Designing a small binder for a DUF3783 domain-containing protein

How does a small protein grip a surface where oily side chains lie among charged ones? The site on this DUF3783 domain-containing protein, from an unclassified Lachnospiraceae bacterium, combines a strand edge with helices bearing leucines, acids and bases. A partner must cover the nonpolar patches while accommodating the charges beside them.

Target sequence: MEEKKGMILYYVQDEKKKIQMEVIGMSMSIEMKPLKPSDLNTQIGKLVGLKNITPLDWTQTEKPPAIFGMPEIIIFSGIQNKSLDEFLLSYKNVGIPPVHLKAVTTPKNINWTLYQLIKELSSERAQLEGTVRRLSEARKERE

Starting minibinder, 91 residues: DLEEALFKYFKKHFSPNFYYDQDEFEEQAEILFEEFMRILKKEAEEEGGEEGEEELKEVEELSRNFKKNQLYYYRKYREEKEEEEEEEEKQ

Structure prediction before any mutation:
């Protein structure tokens, strides 16, 4: 077996959804790696198997609260854009409810913990949605 | 030239870490693009004359191209985002 079409890290709560995602990814020769709440303090680079990740200063690193409702998330690592689009299209065609937090690994975010990435994605989403809402409301007020 | 300005505008508003699939991109980009067009049309009208009329033609052409082929703009946005990240790695 060989192939190395990249890796998908994912956290979904519904077991049927998890299996359906895994079948899609494996059919595309993508390594599928489920995430767990215990991964929240692990750097993304370590989760994807990179060996020379710069250690974080844990005294300065925010940790998740003791009870953290981990949202569903998908993280794409080392996957070509065509394969990314094919995975998401197949996902949609199966009729599974969407996962709203999605990211690709970058040279910067591989040094973040999973918790830090989740917080950043949530903030980024809220900021864009707020901007779009304000612009949409301004448009309606003009006409 | 206007296309380059459009992608700089998109980069300002779309986030670096969040992955937007095509549907998510198109949904947000529609509202952002309309605001970009409104700004450009206002600037062209303030310029006036032959220069303003030529700018309006370019803005209208961009508007038609954007609406006609949103997949192209999505893919180009992702290409430029990847190119920018590669340049940062070299530094």
């Amino acid at each position: 077996m060989e192939e190395k079409k990249g890796m998908i890290l994912y956290y979904v709560q519904d077991e049927k959804k998890k299996i359906q995602m895994e079948v899609i990814g494996m059919s595309m020769s993508i390594e599928m790696k489920p995430l767990k709440p215990s991964d929240l303090n692990t750097q993304i680079g370590k989760l994807v198997g990179l060996k020379n990740i710069t250690p974080l200063d844990w005294t300065q690193t925010e940790k998740p609260p003791a009870i953290f409702g981990m949202p569903e998330i998908i993280i794409f690592s080392g996957i070509q854009n065509k394969s990314l689009d094919e995975f998401l299209l197949s996902y949609k065609n199966v009729g599974i409810p969407p996962v709203h937090l999605k990211a690709v690994t970058t040279p910067k975010n591989i040094n973040w913990t999973l918790y830090q990435l989740i917080k950043e994605l949530s903030s980024e989403r809220a900021q864009l949605e707020g901007t779009v809402r304000r612009l949409s409301e301004a448009r309606k007020e003009r006409e | 030239d206007l296309e380059e300005a459009l992608f700089k505008y998109f980069k300002k508003h779309f986030s670096p870490n969040f992955y937007y699939d095509q549907d998510e991109f198109e949904e947000q980009a529609e509202i952002l693009f309309e605001e970009f067009m409104r700004i450009l049309k206002k600037e062209a009208e303030e310029e006036g004359g032959e220069e303003g009329e030529e700018e309006l033609k370019e803005v209208e052409e961009l508007s038609r191209n954007f609406k006609k082929n949103q997949l192209y703009y999505y893919r180009k946005y992702r290409e430029e985002k990847e190119e920018e990240e590669e340049e940062e790695e070299k530094q």

Every structure and binding effect described here is a computed prediction, not a measurement. Each trial makes substitutions in the incumbent, the best binder so far, and is compared with it.

Trial 1, F14L, gives a predicted loss. In the binder's interface loop, Phe14 rests against target Leu128, whereas leucine finds no lasting contact. Binder Tyr20 also loses touch with Leu128, suggesting that the larger ring helps seat the loop.

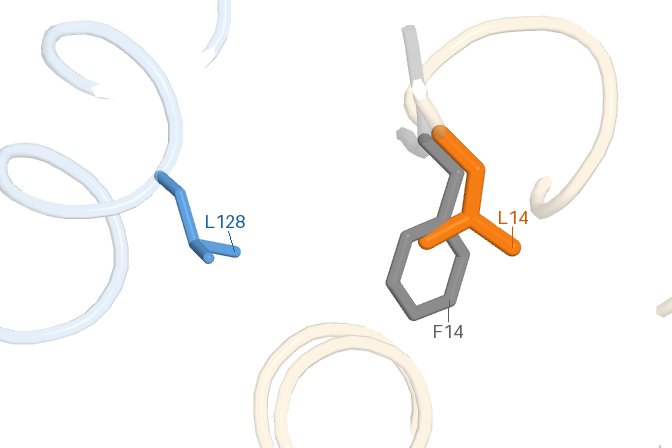
F14L beside target Leu128, with the old side chain gray, the new one orange and target residues blue. Each close-up shows one of several predicted models, with close polar atoms joined by dashes; the description keeps to bonds found in a majority of the models.

In trial 2, F14Y + E24G + E89I, predicted binding is sharply reduced. No reliable bound arrangement emerges. Glycine removes the salt bridge from binder Glu24 to target Lys102 and may loosen the binder's second helix, but its effect cannot be separated from the other substitutions.

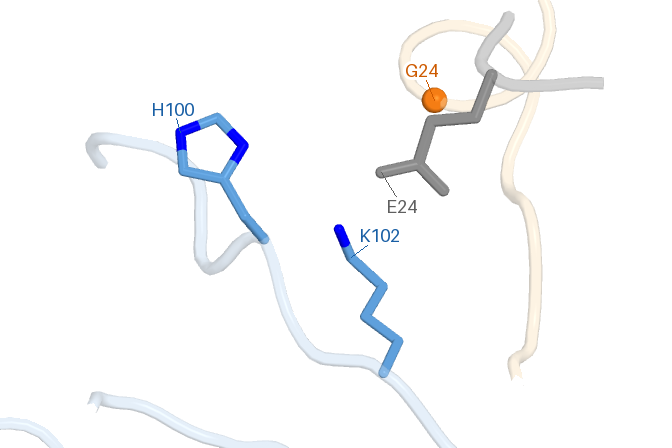
E24G with target His100 and Lys102.

Trial 3, A5L, leaves predicted binding essentially unchanged. Neither side chain, in the binder's first helix, keeps contact with the target, so the extra bulk has nothing there to cover. The starting design remains the incumbent.

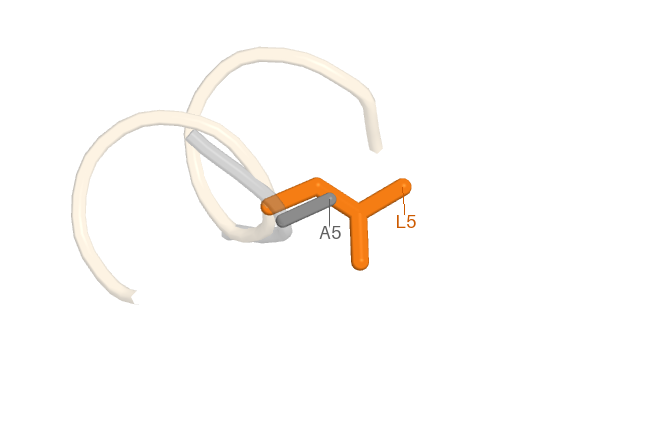
A5L, with no target residue near enough to draw.

With E24D + E35M + R78L in trial 4, the modelled interaction gets much weaker. Binder Asp24 still pairs with target Lys102, and Met35 touches target Thr131 as well as Leu135. In the binder's fourth helix, however, Leu78 cannot reproduce arginine's hydrogen bond to target Asn81 or its salt bridge to Asp85. Losing these polar links may contribute, as may losing the acid at position 35.

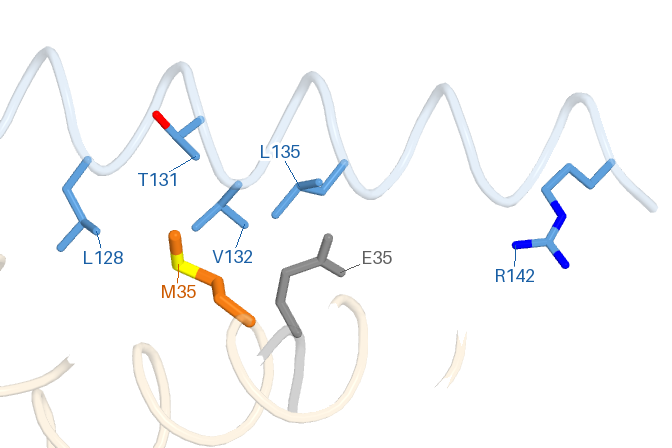
E35M among target Leu128, Thr131, Val132, Leu135 and Arg142.

Trial 5, E35I, brings a large predicted loss. Binder Glu35 lies against target Leu135, which might seem to invite a nonpolar residue, yet the variant has no dependable docked structure. An acid may suit this spot because target Arg142 is nearby, although no salt bridge between them is seen.

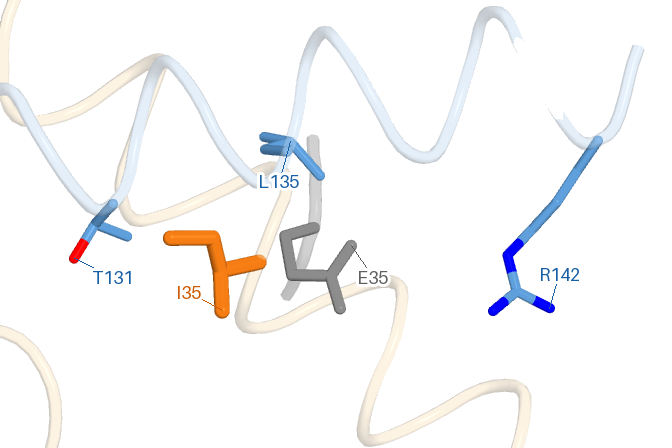
E35I with target Thr131, Leu135 and Arg142.

For trial 6, S15K + Y19Q + E89W, the predicted effect is strongly negative. The complex cannot be modelled with confidence. In the incumbent's loop, Ser15 sits against target Glu124, and Tyr19 covers target Leu84, Leu88, Ala103 and Val104. Polar glutamine may suit that patch poorly, though it is not tested alone.

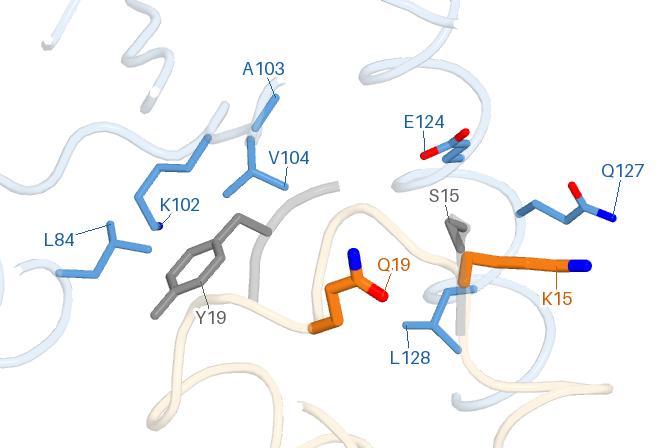
Y19Q and S15K overlaid on the incumbent's pose, with target residues including Leu84, Val104 and Glu124.

Predicted binding is reduced in trial 7, P16D + F18R + E89Q. The binder's Phe18 nestles among target Leu101, Leu121 and Arg125. Arginine keeps Leu121 but gives up Leu101 and brings a positive charge close to Arg125. That is a plausible cause, since binder positions 16 and 89 only graze the target.

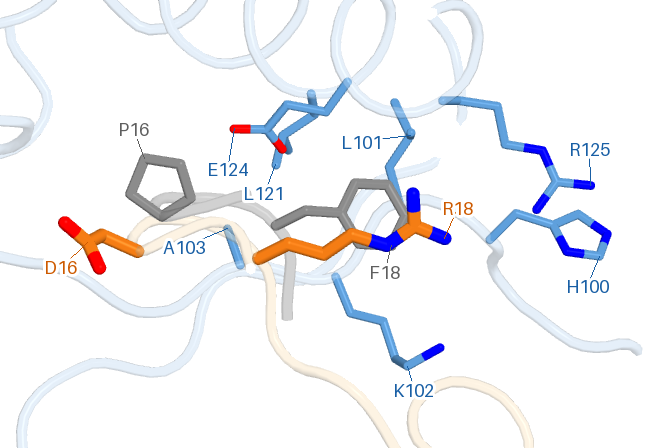
F18R and P16D with target residues including Leu101, Leu121, Glu124 and Arg125.

Trial 8, Y20R + E24K + E89S, produces a steep predicted loss. No trustworthy binding geometry is found. The binder gives up the Tyr20 ring that leans on target Leu128 and reverses the charge that paired with target Lys102. Either could matter.

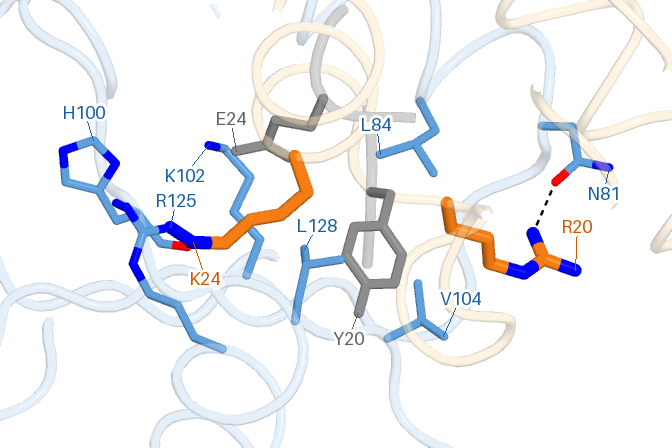
E24K and Y20R with target residues including Lys102, Arg125 and Leu128.

The predicted effect of trial 9, E35D, is about neutral. The binder's shorter acid still touches target Leu135. Set beside the isoleucine and methionine variants, this suggests that charge or polarity matters more here than length. The substitution is not kept.

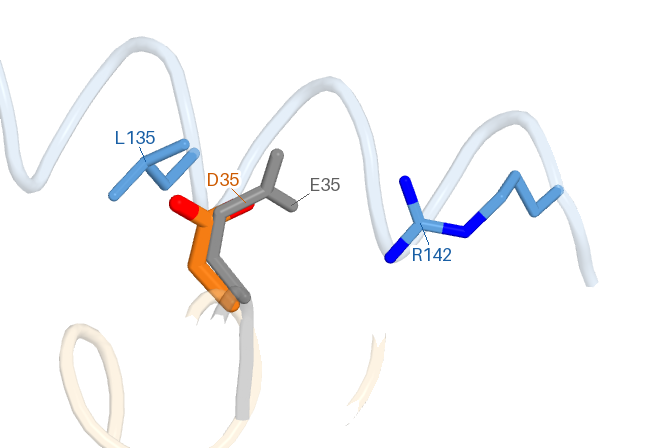
E35D with target Leu135 and Arg142.

In trial 10, E34K + R78M + E89D, the modelled interaction gets weaker. Binder Glu34 had a salt bridge to target Arg139, and lysine puts a like charge there instead. Binder Met78 stays against target Asn81 but cannot pair with Asp85, which binder Arg75 takes up. Given that compensation, the charge reversal is a likely contributor.

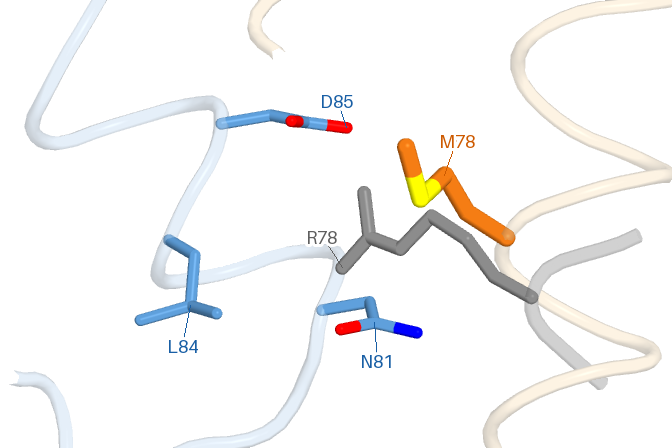
R78M with target Asn81, Leu84 and Asp85.

Trial 11, E24K + Q28D + I31M, greatly reduces predicted binding. Binder Asp28 gains a salt bridge to target Arg125, but Lys24 approaches that same arginine and loses the pairing with target Lys102. Asp28 also lets go of target Val132, and Met31 of Leu135 and Ser136. The new ion pair apparently cannot offset repulsion and poorer packing along the helix.

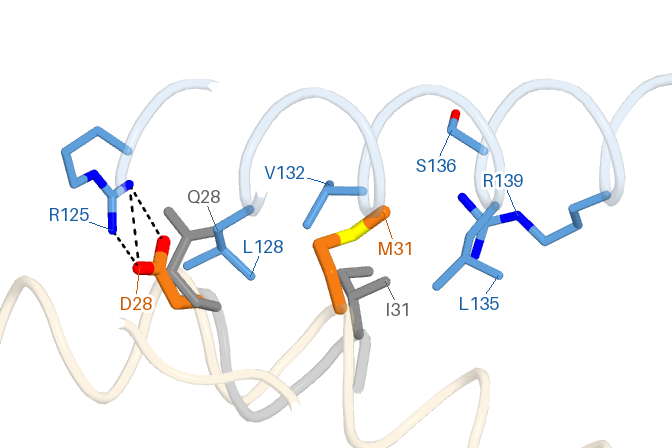
I31M and Q28D with target residues including Arg125, Leu128, Val132 and Leu135.

With Y19I in trial 12, predicted binding is improved. Binder Ile19 gives up tyrosine's contacts with target Leu84 and Leu88 and its hydrogen bond to Asp85. It retains the backbone hydrogen bond to target Lys102 and the packing along Lys102, Ala103 and Val104. Meanwhile, binder Asn17 gains a backbone hydrogen bond to Val104, and binder Tyr74 bonds to Asp85.

Isoleucine favors extended backbones, so it may fit the strand edge better. The new Asn17 bond also appears in several losing variants and cannot explain the gain alone. Y19I is carried into the new incumbent.

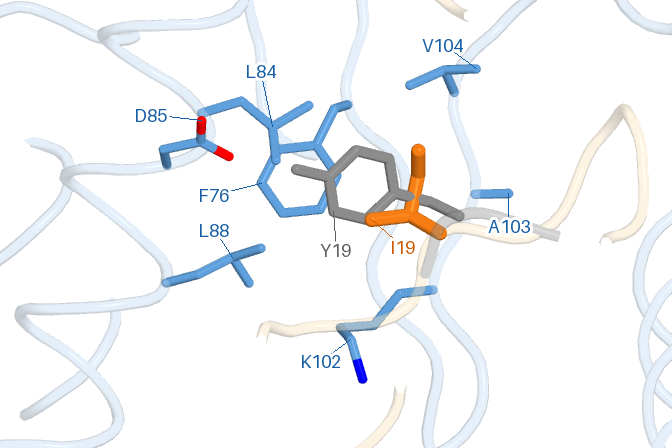
Y19I with target residues including Leu84, Asp85, Lys102, Ala103 and Val104.

Trial 13, E86A, makes little difference to predicted binding. This position in the binder's fourth helix has no persistent target contact before or after, and the incumbent stands.

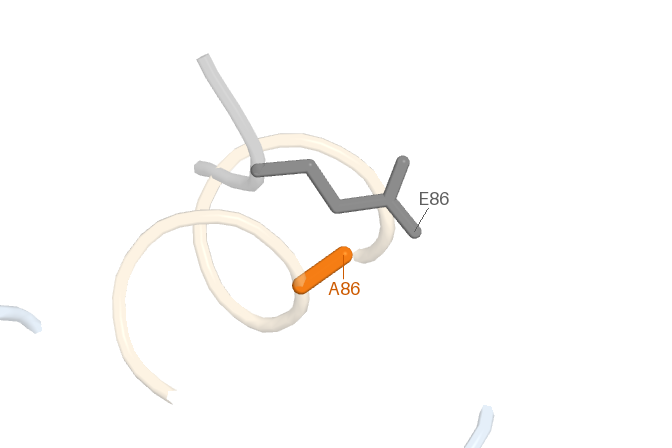
E86A, with no target residue within drawing range.

After Q28Y in trial 14, the modelled interaction is about as strong as before. Binder Tyr28 preserves glutamine's contacts with target Leu128 and Val132, and adds packing and a hydrogen bond to Glu129. Added contacts need not bring a gain, perhaps because an exposed hydrogen bond merely replaces one to water. The substitution is not adopted here.

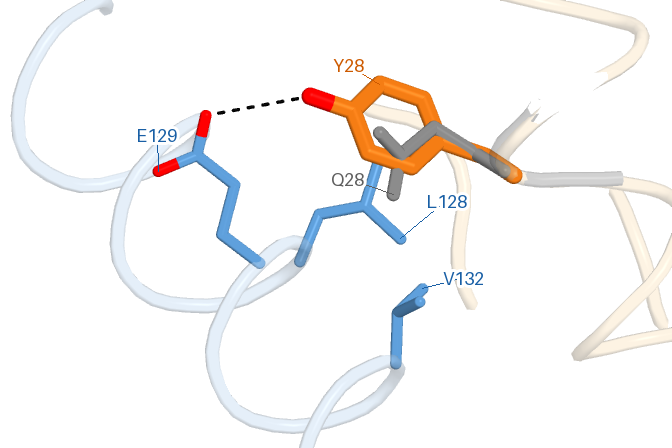
Q28Y with target Leu128, Glu129 and Val132.

Trial 15, N17R + Q28Y + K90A, shows no clear predicted gain or loss. Binder Arg17 forms salt bridges to target Glu120 and Glu124, but loses asparagine's hydrogen bond to Asn109 and comes near target Lys108. These effects may cancel. Binder Tyr28 behaves as before, position 90 stays off the interface, and the incumbent is retained.

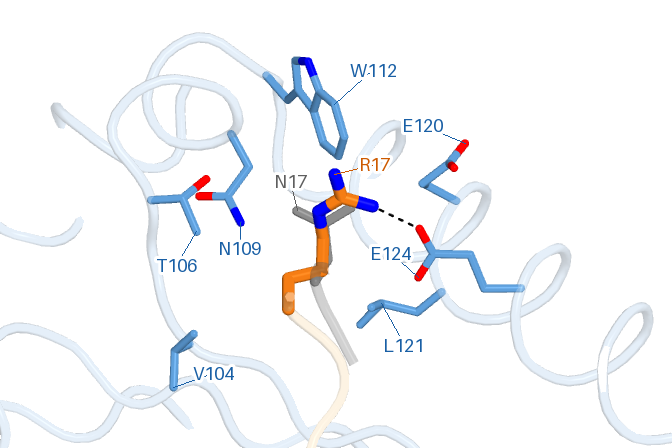
N17R with target residues including Asn109, Trp112, Glu120 and Glu124.

Trial 16, Q28Y + I31V + E34D, gives a predicted gain. Binder Tyr28 again reaches target Glu129, while the smaller Val31 keeps target Val132 and Leu135 but leaves Ser136. Binder Asp34 pairs with both Arg139 and Arg142 of the target, and binder Glu30 now joins Arg139. Since Q28Y alone was neutral, the benefit probably involves the other substitutions or the combination, perhaps through better charge pairing. All three are kept.

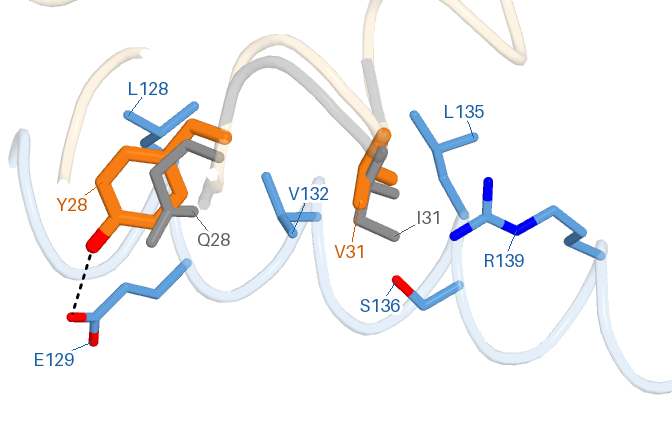
I31V and Q28Y with target residues including Leu128, Glu129, Val132 and Leu135.

The best design overall carries Y19I + Q28Y + I31V + E34D. Its interface is confidently modelled, and its predicted binding is much stronger than that of the start.

Final sequence: DLEEALFKYFKKHFSPNFIYDQDEFEEYAEVLFDEFMRILKKEAEEEGGEEGEEELKEVEELSRNFKKNQLYYYRKYREEKEEEEEEEEKQ

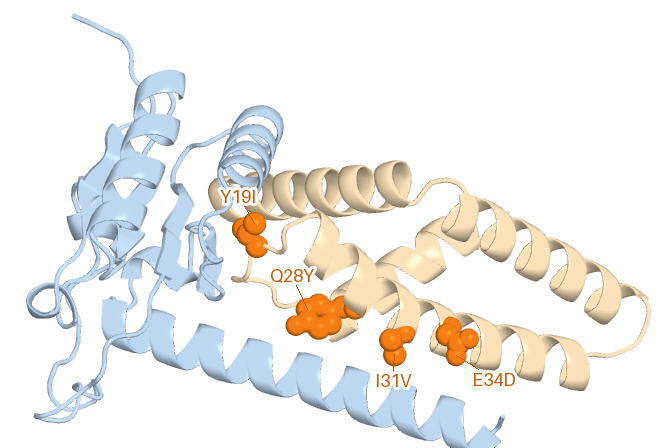
The final complex, with the target pale blue, the binder pale orange and side chains that differ from the start as orange spheres.

For this target, the predictions favor a binder loop with aromatic residues at 14, 18 and 20, covering target Leu128, Leu101 and Leu121. They favor isoleucine at binder position 19, with backbone hydrogen bonds from the loop to target Lys102 and Val104. Position 17 accepts asparagine or, in the combination tried, arginine.

Along the binder's second helix, the preferred pattern is glutamine or tyrosine at 28 and a branched nonpolar residue at 31, over target Val132. Acids belong at 24, facing target Lys102, and at 34 and 35, toward the target's Arg139 and Arg142. On the fourth helix, binder Arg78 suits target Asn81 and Asp85. Several of these preferences rest on grouped substitutions and remain tentative.

The predictions argue against leucine at binder position 14, nonpolar residues at 35, and positive charges at 18, 24 or 34, where the target already presents its own.